The target is a type III toxin-antitoxin system toxin of the ToxN/AbiQ family, from Eubacteriales; toxins of this family are RNA-cutting enzymes held in check by an RNA antitoxin. The sequence used here may be one domain of the full protein.

Target sequence: MDKKRNRPFVGIVFSINGYKYYAPLTSPKPKHLAMKNQIDFLKIKGGAWGAINLNNMIPIHENSLQIVNMKILPTDDKPTINYKNLLSNQLSWCNKTENSTFITSRAQKLYDMVVQKKAQPQLVQRCCDFSIVEAQYLVYCRNHNLTHEDSMSQ

The binding site combines two kinds of surface. One is the edge of a sheet, with strand residues F9, V10 and G11 near L65, Q66 and I67. The other is a helix running from S131 to H144, greasy around I132, V133, L138 and V139 but more polar at its R142 and N143 end. Loops around I58 and C127 complete the site.

The binder is a 92-residue minibinder built mostly from helices, with one short strand.

Starting design: QDELAELLSNNGRDFFIFELSTEFKESLRKLLEDDDSETVEDFEKKLAESSDDPEQQVRPLRAARRDFLAEGGTDAEFKKARKQFIRILLGV

Co-folded model of the target and the binder:
């Protein structure tokens, strides 16, 4: 049976150009296993745990977010337990030092290539227009009396 | 919400998994329900009318539109790119 559309959006956060960017995490799908790692699509554990979709990374103000609760509850059904376990595996993989460095370095490289229009046109078209979405983010913050705090990437 | 901001400041190296707040999702759905005939100017006017300083409120978006058009883009393409952010967040 189809699930309701109440499933949370999930992503990981990192800083680029002074913005807190979020990249969506995807569930594992058969087509992902056949795809190669690319600059904008990072397979997690060879695709067995899905992927990080960097071409869909966008800035979001932290006031618009809630941390996902991955604690297994006695009342959770099997699909919920499987989902929480997937998220925990994805997060643990991302937080291993070599992977976190790789993710943040790749995200910064993709951003620079897209903003400077030095990437192939197909790659640029797959990505958000980062300048436009950054402007949208700033307007959103001002309209909702949220302060944009410039973050520093290290 | 202040707790989340503090956590992000104190834990800048570690990743976390987030979902959108209910209030934010509802406002994005309302924005996405606006018809496709809405121009960028219409959207900017809505944002400006909700502000004590309307010109300052929309300046970043007007600047981004100006640069986009100067590089050969169209208003239709700008509108699509502007709404892509919403579709990504909502998963639609």
């Amino acid at each position: 049976m189809d699930k309701k559309r109440n499933r949370p959006f999930v992503g990981i956060v990192f800083s680029i150009n002074g913005y807190k960017y979020y990249a969506p995490l995807t569930s594992p799908k058969p087509k992902h296993l056949a795809m190669k790692n690319q600059i904008d699509f990072l397979k997690i554990k060879g695709g067995a745990w899905g992927a990080i979709n960097l071409n869909n990374m966008i800035p979001i103000h932290e006031n618009s977010l809630q941390i996902v609760n991955m604690k297994i509850l006695p009342t959770d059904d099997k699909p919920t337990i499987n989902y929480k376990n997937l998220l925990s595996n994805q997060l643990s993989w991302c937080n291993k030092t070599e992977n976190s460095t790789f993710i943040t370095s790749r995200a910064q490289k993709l951003y620079d290539m897209v903003v400077q229009k030095k990437a192939q046109p197909q790659l640029v078209q797959r990505c958000c227009d980062f300048s436009i979405v950054e402007a949208q983010y700033l307007v959103y913050c001002r309209n909702h009396n949220l302060t944009h705090e410039d973050s520093m990437s290290q | 919400q202040d707790e989340l901001a503090e956590l992000l400041s104190n834990n800048g190296r570690d990743f976390f998994i987030f979902e959108l707040s209910t209030e934010f999702k509802e406002s994005l759905r309302k924005l996405l329900e606006d018809d496709d005939s809405e121009t960028v100017e219409d959207f900017e006017k809505k944002l400006a009318e909700s502000s004590d300083d309307p010109e300052q409120q929309v300046r970043p978006l007007r600047a981004a539109r100006r640069d986009f058009l100067a590089e050969g883009g169209t208003d239709a393409e700008f509108k699509k790119a502007r709404k892509q952010f919403i579709r990504i967040l909502l998963g639609v």

In this design, the binder's strand (I17 to E19) paired with the target's exposed edge, while F15 sat among target C94, S100 and I103. Helix 4 laid P60 against target A135, L138 and V139, and its E71 formed a salt bridge with target K117. Helix 5 added F78, F85 and L89 along target I132, V133 and I58. All structures and outcomes described here are computational predictions judged at the binding interface, not laboratory measurements.

## Trial 1: Q57A + R82M

Q57A + R82M vs. the starting design: predicted to be far stronger. This candidate became the best design so far. On helix 4, Q57 had hydrogen-bonded to target N143 and to the backbone of R142; A57 kept only light contact with V139 and R142. On helix 5, M82 kept R82's place against target Q136, including a hydrogen bond made by the binder's own backbone. One possible reason is that an uncharged side chain suits position 82 better, but the pair was not separated.

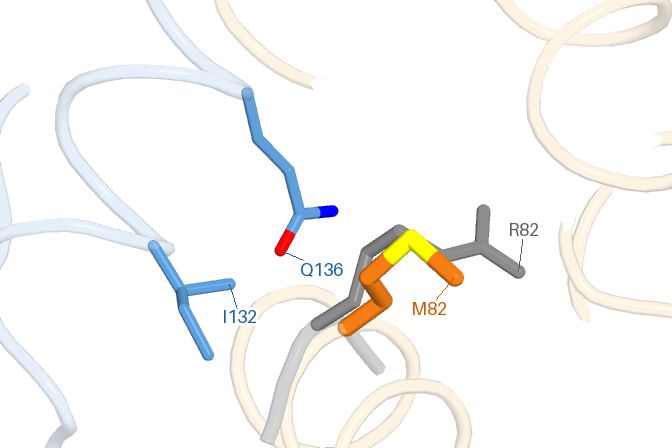
R82M with target residues I132 and Q136; the old side chain is gray, the new one orange and the target's residues blue. The close-ups each come from a single predicted structure, whose polar contacts are dashed; some don't hold up in repeat predictions, and the text doesn't count them.

## Trial 2: P60D + L61H

Relative to the best design so far, P60D + L61H greatly weakened the predicted association with the target, so neither substitution was kept. P60 and L61, neighbors on helix 4, had both rested on the greasy face formed by target A135 and V139, with P60 also reaching L138. D60 gained a salt bridge with target R142 but lost that nonpolar contact, and H61 made only glancing contact. A likely reason is that polar side chains are a poor match for this oily patch.

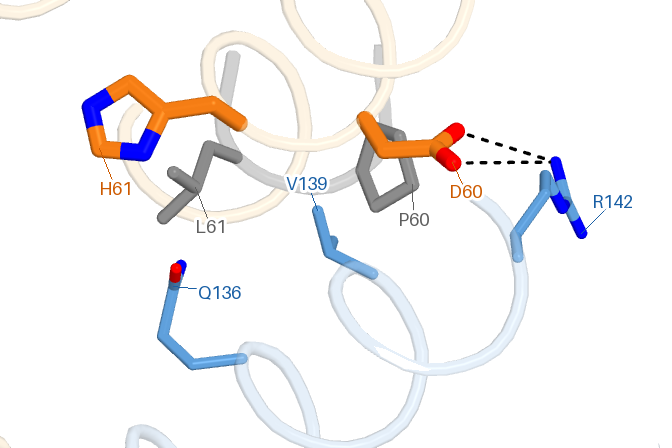
P60D and L61H near target Q136, V139 and R142, with the old binder laid onto the new pose.

## Trial 3: F24W + F43L

Under F24W + F43L, predicted affinity for the target went down, and the candidate was set aside. F24, on helix 2, had packed against target S64 and Y140. W24 reached further, touching N63, H144 and L146 and hydrogen-bonding to the backbone of N63. On helix 3, L43 packed on target V139, where F43 had only brushed Q136. Elsewhere, the binder backbone at L47, E49 and S50 lost its hydrogen bonds to target N143, which may account for the drop despite the added contacts.

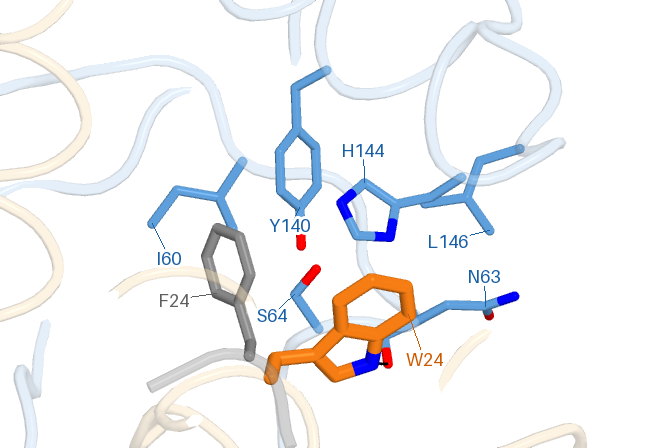
F24W with target residues I60, N63, S64, Y140, H144 and L146.

## Trial 4: S51A + Q84R

S51A + Q84R vs. the best design so far: predicted to be stronger. Both substitutions were carried forward. In the loop before helix 4, A51 kept the backbone hydrogen bond to target N143 that S51 had made. On helix 5, Q84 had no steady partner, whereas R84 hydrogen-bonded to target N56 and to the backbone of N55, R126 and C127, while packing on C127 and C128. The long, polar arginine probably helped by using a part of the target that had been left unengaged, although the pair was tested only together.

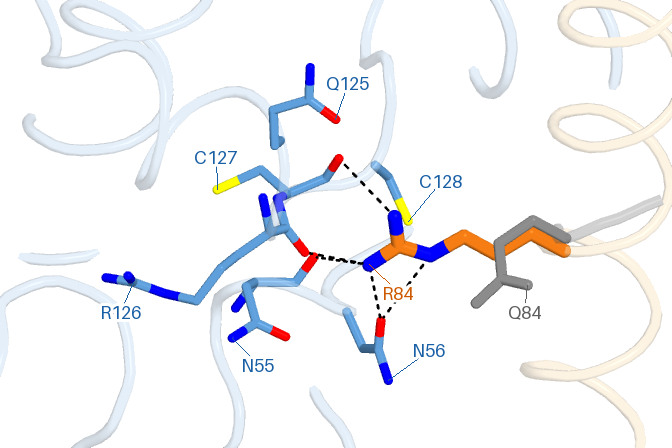
Q84R with target residues N55, N56, Q125, R126, C127 and C128.

## Trial 5: S50D + L89F

Relative to the best design so far, S50D + L89F weakened the predicted association with the target, and the design did not change. In the loop, D50 kept S50's backbone hydrogen bond to target N143. On helix 5, F89 still covered I58 and I60 and added S64 and Y140. With the main contacts kept or extended, the contacts do not explain the loss.

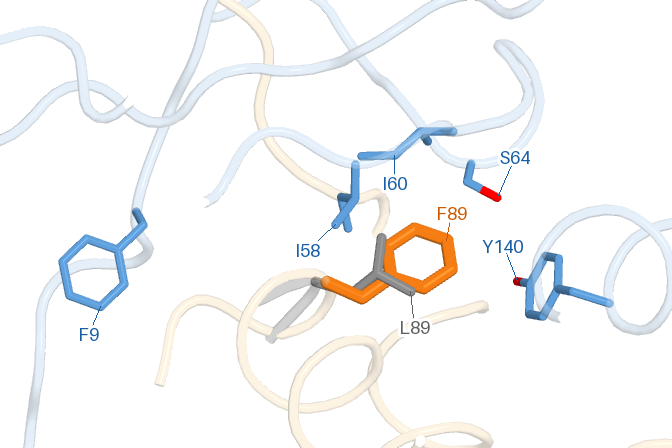
L89F with target residues F9, I58, I60, S64 and Y140.

## Trial 6: F16G + F24Q

Under F16G + F24Q, predicted affinity for the target held about steady, so the best design so far stayed in place. On the binder's strand, F16 had paired with target G11 through its backbone; G16 only grazed G11, I12 and L91. On helix 2, Q24 exchanged F24's packing on Y140 and H144 for hydrogen bonds to S64 and Y140. Those polar contacts may have offset the lost aromatic surface.

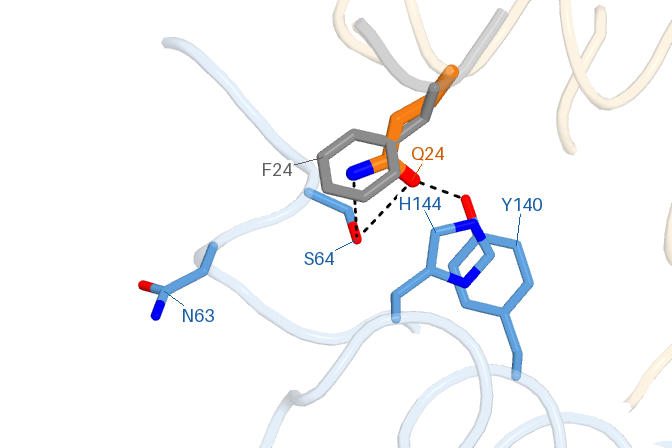
F24Q with target residues N63, S64, Y140 and H144.

## Trial 7: E19A + I88L

E19A + I88L vs. the best design so far: predicted to be about equivalent, so neither was adopted. E19, at the strand's end, had hydrogen-bonded to target N6 and Q66 through its side chain. A19 lost those bonds but kept the backbone pairing with Q66. On helix 5, L88 held on to N56 and I58 while giving up F9. The surviving backbone pairing may be why so little changed.

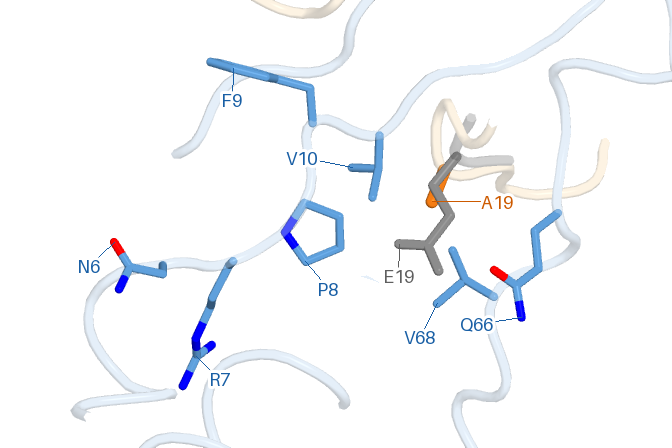
E19A with target residues N6, R7, P8, F9, V10, Q66 and V68.

## Trial 8: Q1D + F15Y

Relative to the best design so far, Q1D + F15Y did not appreciably alter the predicted association with the target, and the design stayed as it was. Residue 1, at the binder's loose start, had no steady contact with either side chain. Y15 remained among V10, C94, S100 and I103, kept the backbone hydrogen bond to N95 and added a hydrogen bond to T104. Tyrosine is still aromatic, which probably explains why it fitted.

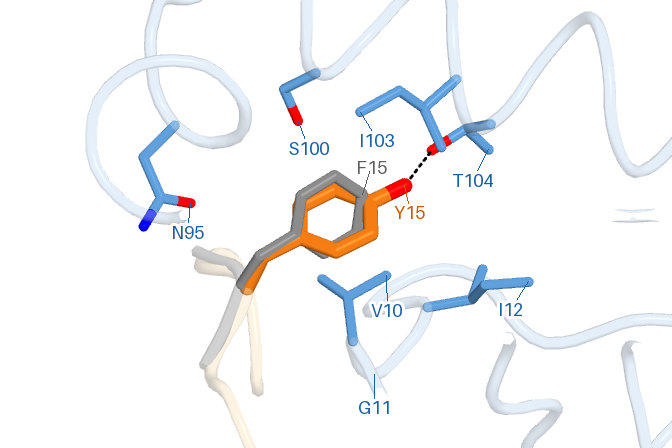
F15Y with target residues V10, G11, I12, N95, S100, I103 and T104.

## Trial 9: E33L + A51L

Under E33L + A51L, predicted affinity for the target went down sharply, and the candidate was dropped. Position 33, on helix 2, had no steady target contact before or after. In the loop, L51 packed on target R142 and N143 but lost the backbone hydrogen bond to N143 that A51 had made. A bulky, greasy side chain seems a poor fit beside these polar residues, though E33L cannot be ruled out as a contributor.

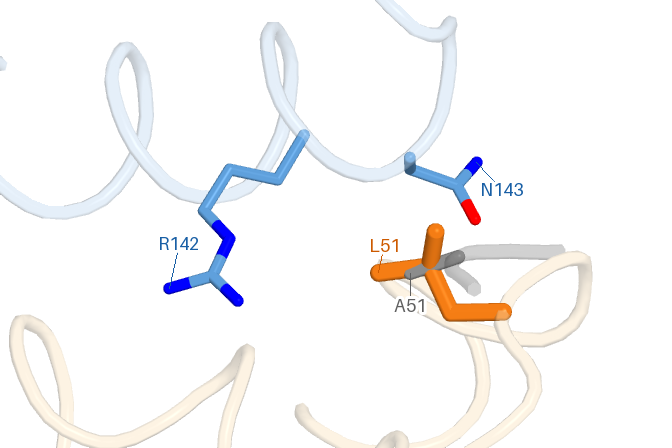
A51L with target residues R142 and N143.

## Trial 10: D14L + E49S

D14L + E49S vs. the best design so far: predicted to be weaker. Neither substitution was kept. D14, in the loop before the strand, had lightly touched target G11, I12 and N95; L14 touched only N95. S49 kept the backbone hydrogen bond to N143. These small changes do not account for the result.

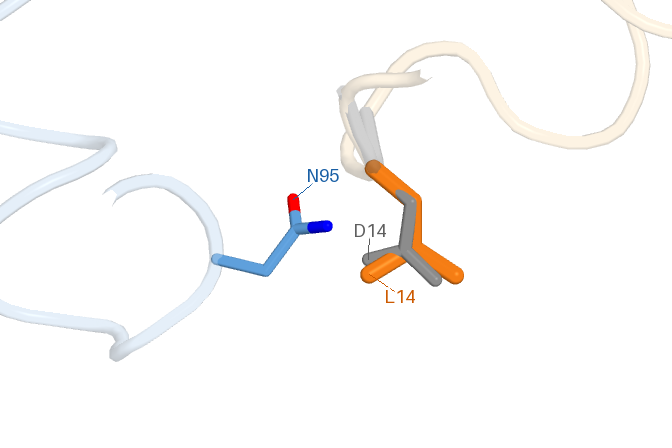
D14L beside target residue N95.

## Trial 11: F15Y + G91R

Relative to the best design so far, F15Y + G91R weakened the predicted association with the target, so F15 and G91 remained. Y15 hydrogen-bonded to T104 and to the backbone of S100 this time, but lost the backbone hydrogen bond to N95. Near the binder's end, G91 had brushed target R7, while R91 packed on F9. Since F15Y was roughly neutral alongside Q1D, suspicion falls on G91R, but this pair does not settle it.

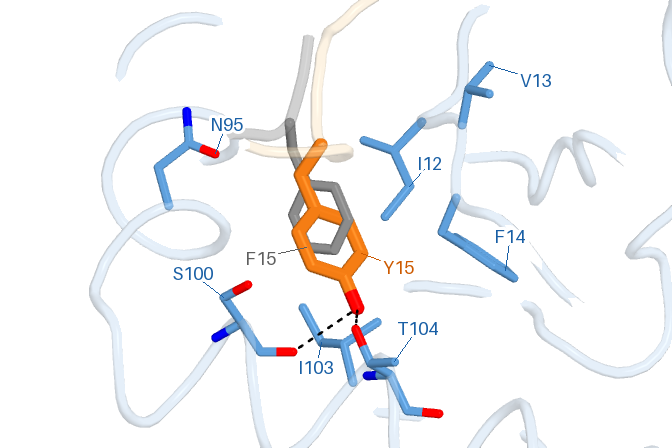
F15Y with target residues I12, V13, F14, N95, S100, I103 and T104.

## Trial 12: F15M + F18P

Under F15M + F18P, predicted affinity for the target held about steady, and the best design so far was retained. The pose shifted, however. M15 moved to V10, L25, V68 and L91 and took over the backbone pairing with V68 that I17 had made, while R13 picked up the backbone hydrogen bond to N95. P18 lost F18's backbone pairing with F9 but still touched Y22 and I60. The replacement contacts may have balanced the losses.

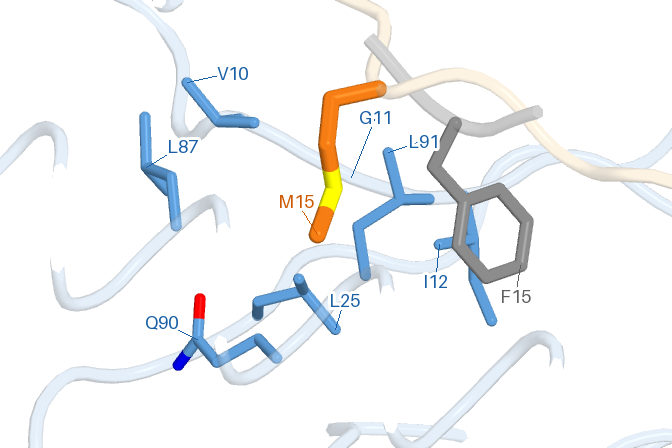
F15M near target V10, G11, I12, L25, L87, Q90 and L91, with the old binder laid onto the new pose.

## Trial 13: F78I + F85L

F78I + F85L vs. the best design so far: predicted to be weaker, so both phenylalanines stayed. Both positions are on helix 5. I78 still packed on target I132, and L85 kept I58, V133 and Q136 but lost Y137. The smaller, nonaromatic side chains probably cover this surface less well.

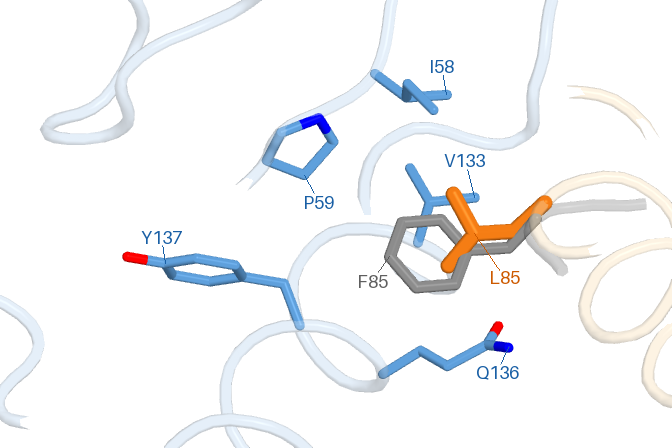
F85L with target residues I58, P59, V133, Q136 and Y137.

## Trial 14: F18E + A81V

Relative to the best design so far, F18E + A81V greatly weakened the predicted association with the target, and the candidate was discarded. F18 had packed on target Y22, L65 and I67 while its backbone paired with F9, and A81, on helix 5, had rested on I132. The new complex was not predicted reliably enough to read its contacts. A negative charge at position 18, among nonpolar neighbors, is a plausible cause.

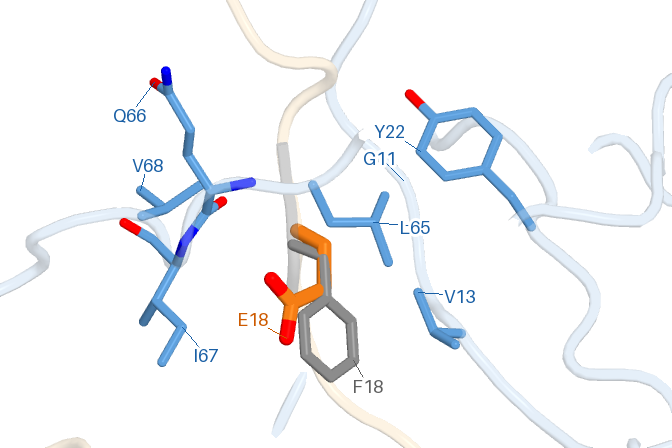
F18E with target residues G11, V13, Y22, L65, Q66, I67 and V68.

## Trial 15: F16V + L61W

Under F16V + L61W, predicted affinity for the target went down sharply, and neither substitution was carried forward. V16 packed on target I67 but lost the backbone pairing with G11. W61 only skimmed A135, Q136 and V139, where L61 had packed firmly. F16G had also lost the G11 pairing without a clear penalty, so the oversized side chain at 61 is the likelier problem, though not a proven one.

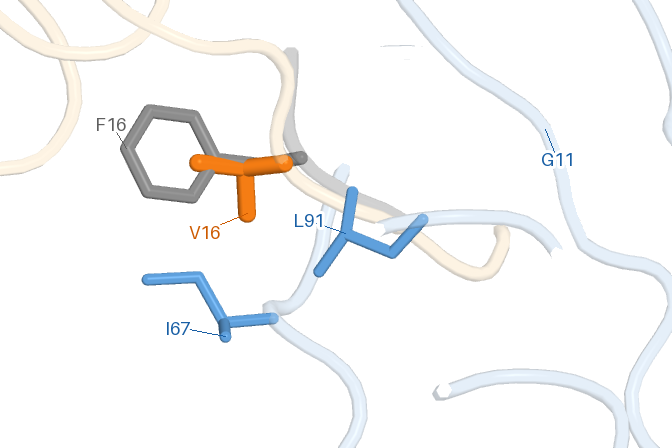
F16V with target residues G11, I67 and L91.

## The final design

The overall best was the candidate from trial 4, carrying Q57A, R82M, S51A and Q84R. It was predicted to bind far more strongly than the starting design.

Final design: QDELAELLSNNGRDFFIFELSTEFKESLRKLLEDDDSETVEDFEKKLAESADDPEQAVRPLRAARRDFLAEGGTDAEFKKAMKRFIRILLGV

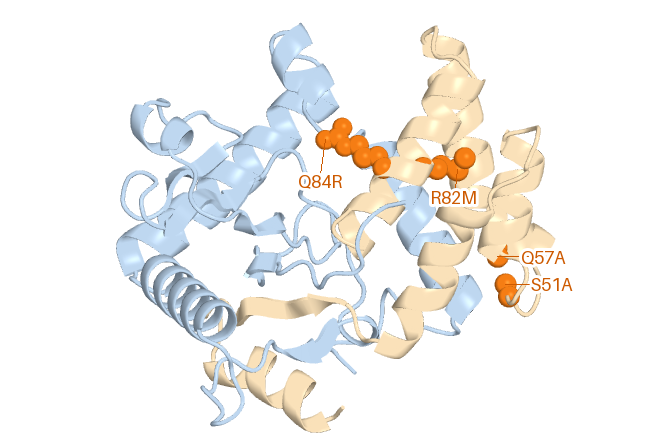
The whole final complex, with the target in pale blue, the binder in pale orange and the side chains that differ from the start as orange spheres.

## What this target wants from a binder

The predictions favor a binder that pairs its strand with the target's exposed edge and lays nonpolar side chains along the target's 131 to 144 helix. On helix 4, P60 and L61 appear to matter most: both pairs that altered L61 fared far worse, one by adding polar groups and the other by adding bulk. On helix 5, F78 and F85 look worth keeping as aromatics, although they were only changed together.

At the strand, position 18 seems to need a nonpolar side chain. Proline was tolerated with a shifted pose, while the pair that placed glutamate there did far worse. Position 15 is more forgiving, accepting phenylalanine, tyrosine or, with that same shift, methionine. E19's side chain looks dispensable while its backbone pairing holds. Position 24 accepted phenylalanine or glutamine, but tryptophan came with a loss.

Near target N143, the loop favors a small residue at 51 that leaves the backbone hydrogen bond intact; leucine there looks risky. On helix 5, arginine at 84 suits the polar groups and exposed backbone around N55 and C127, and methionine at 82 sits well by Q136. The main things to avoid are charge or polarity against the greasy patches, and extra bulk where the fit is already close. Because every trial changed two residues at once, these lessons remain provisional.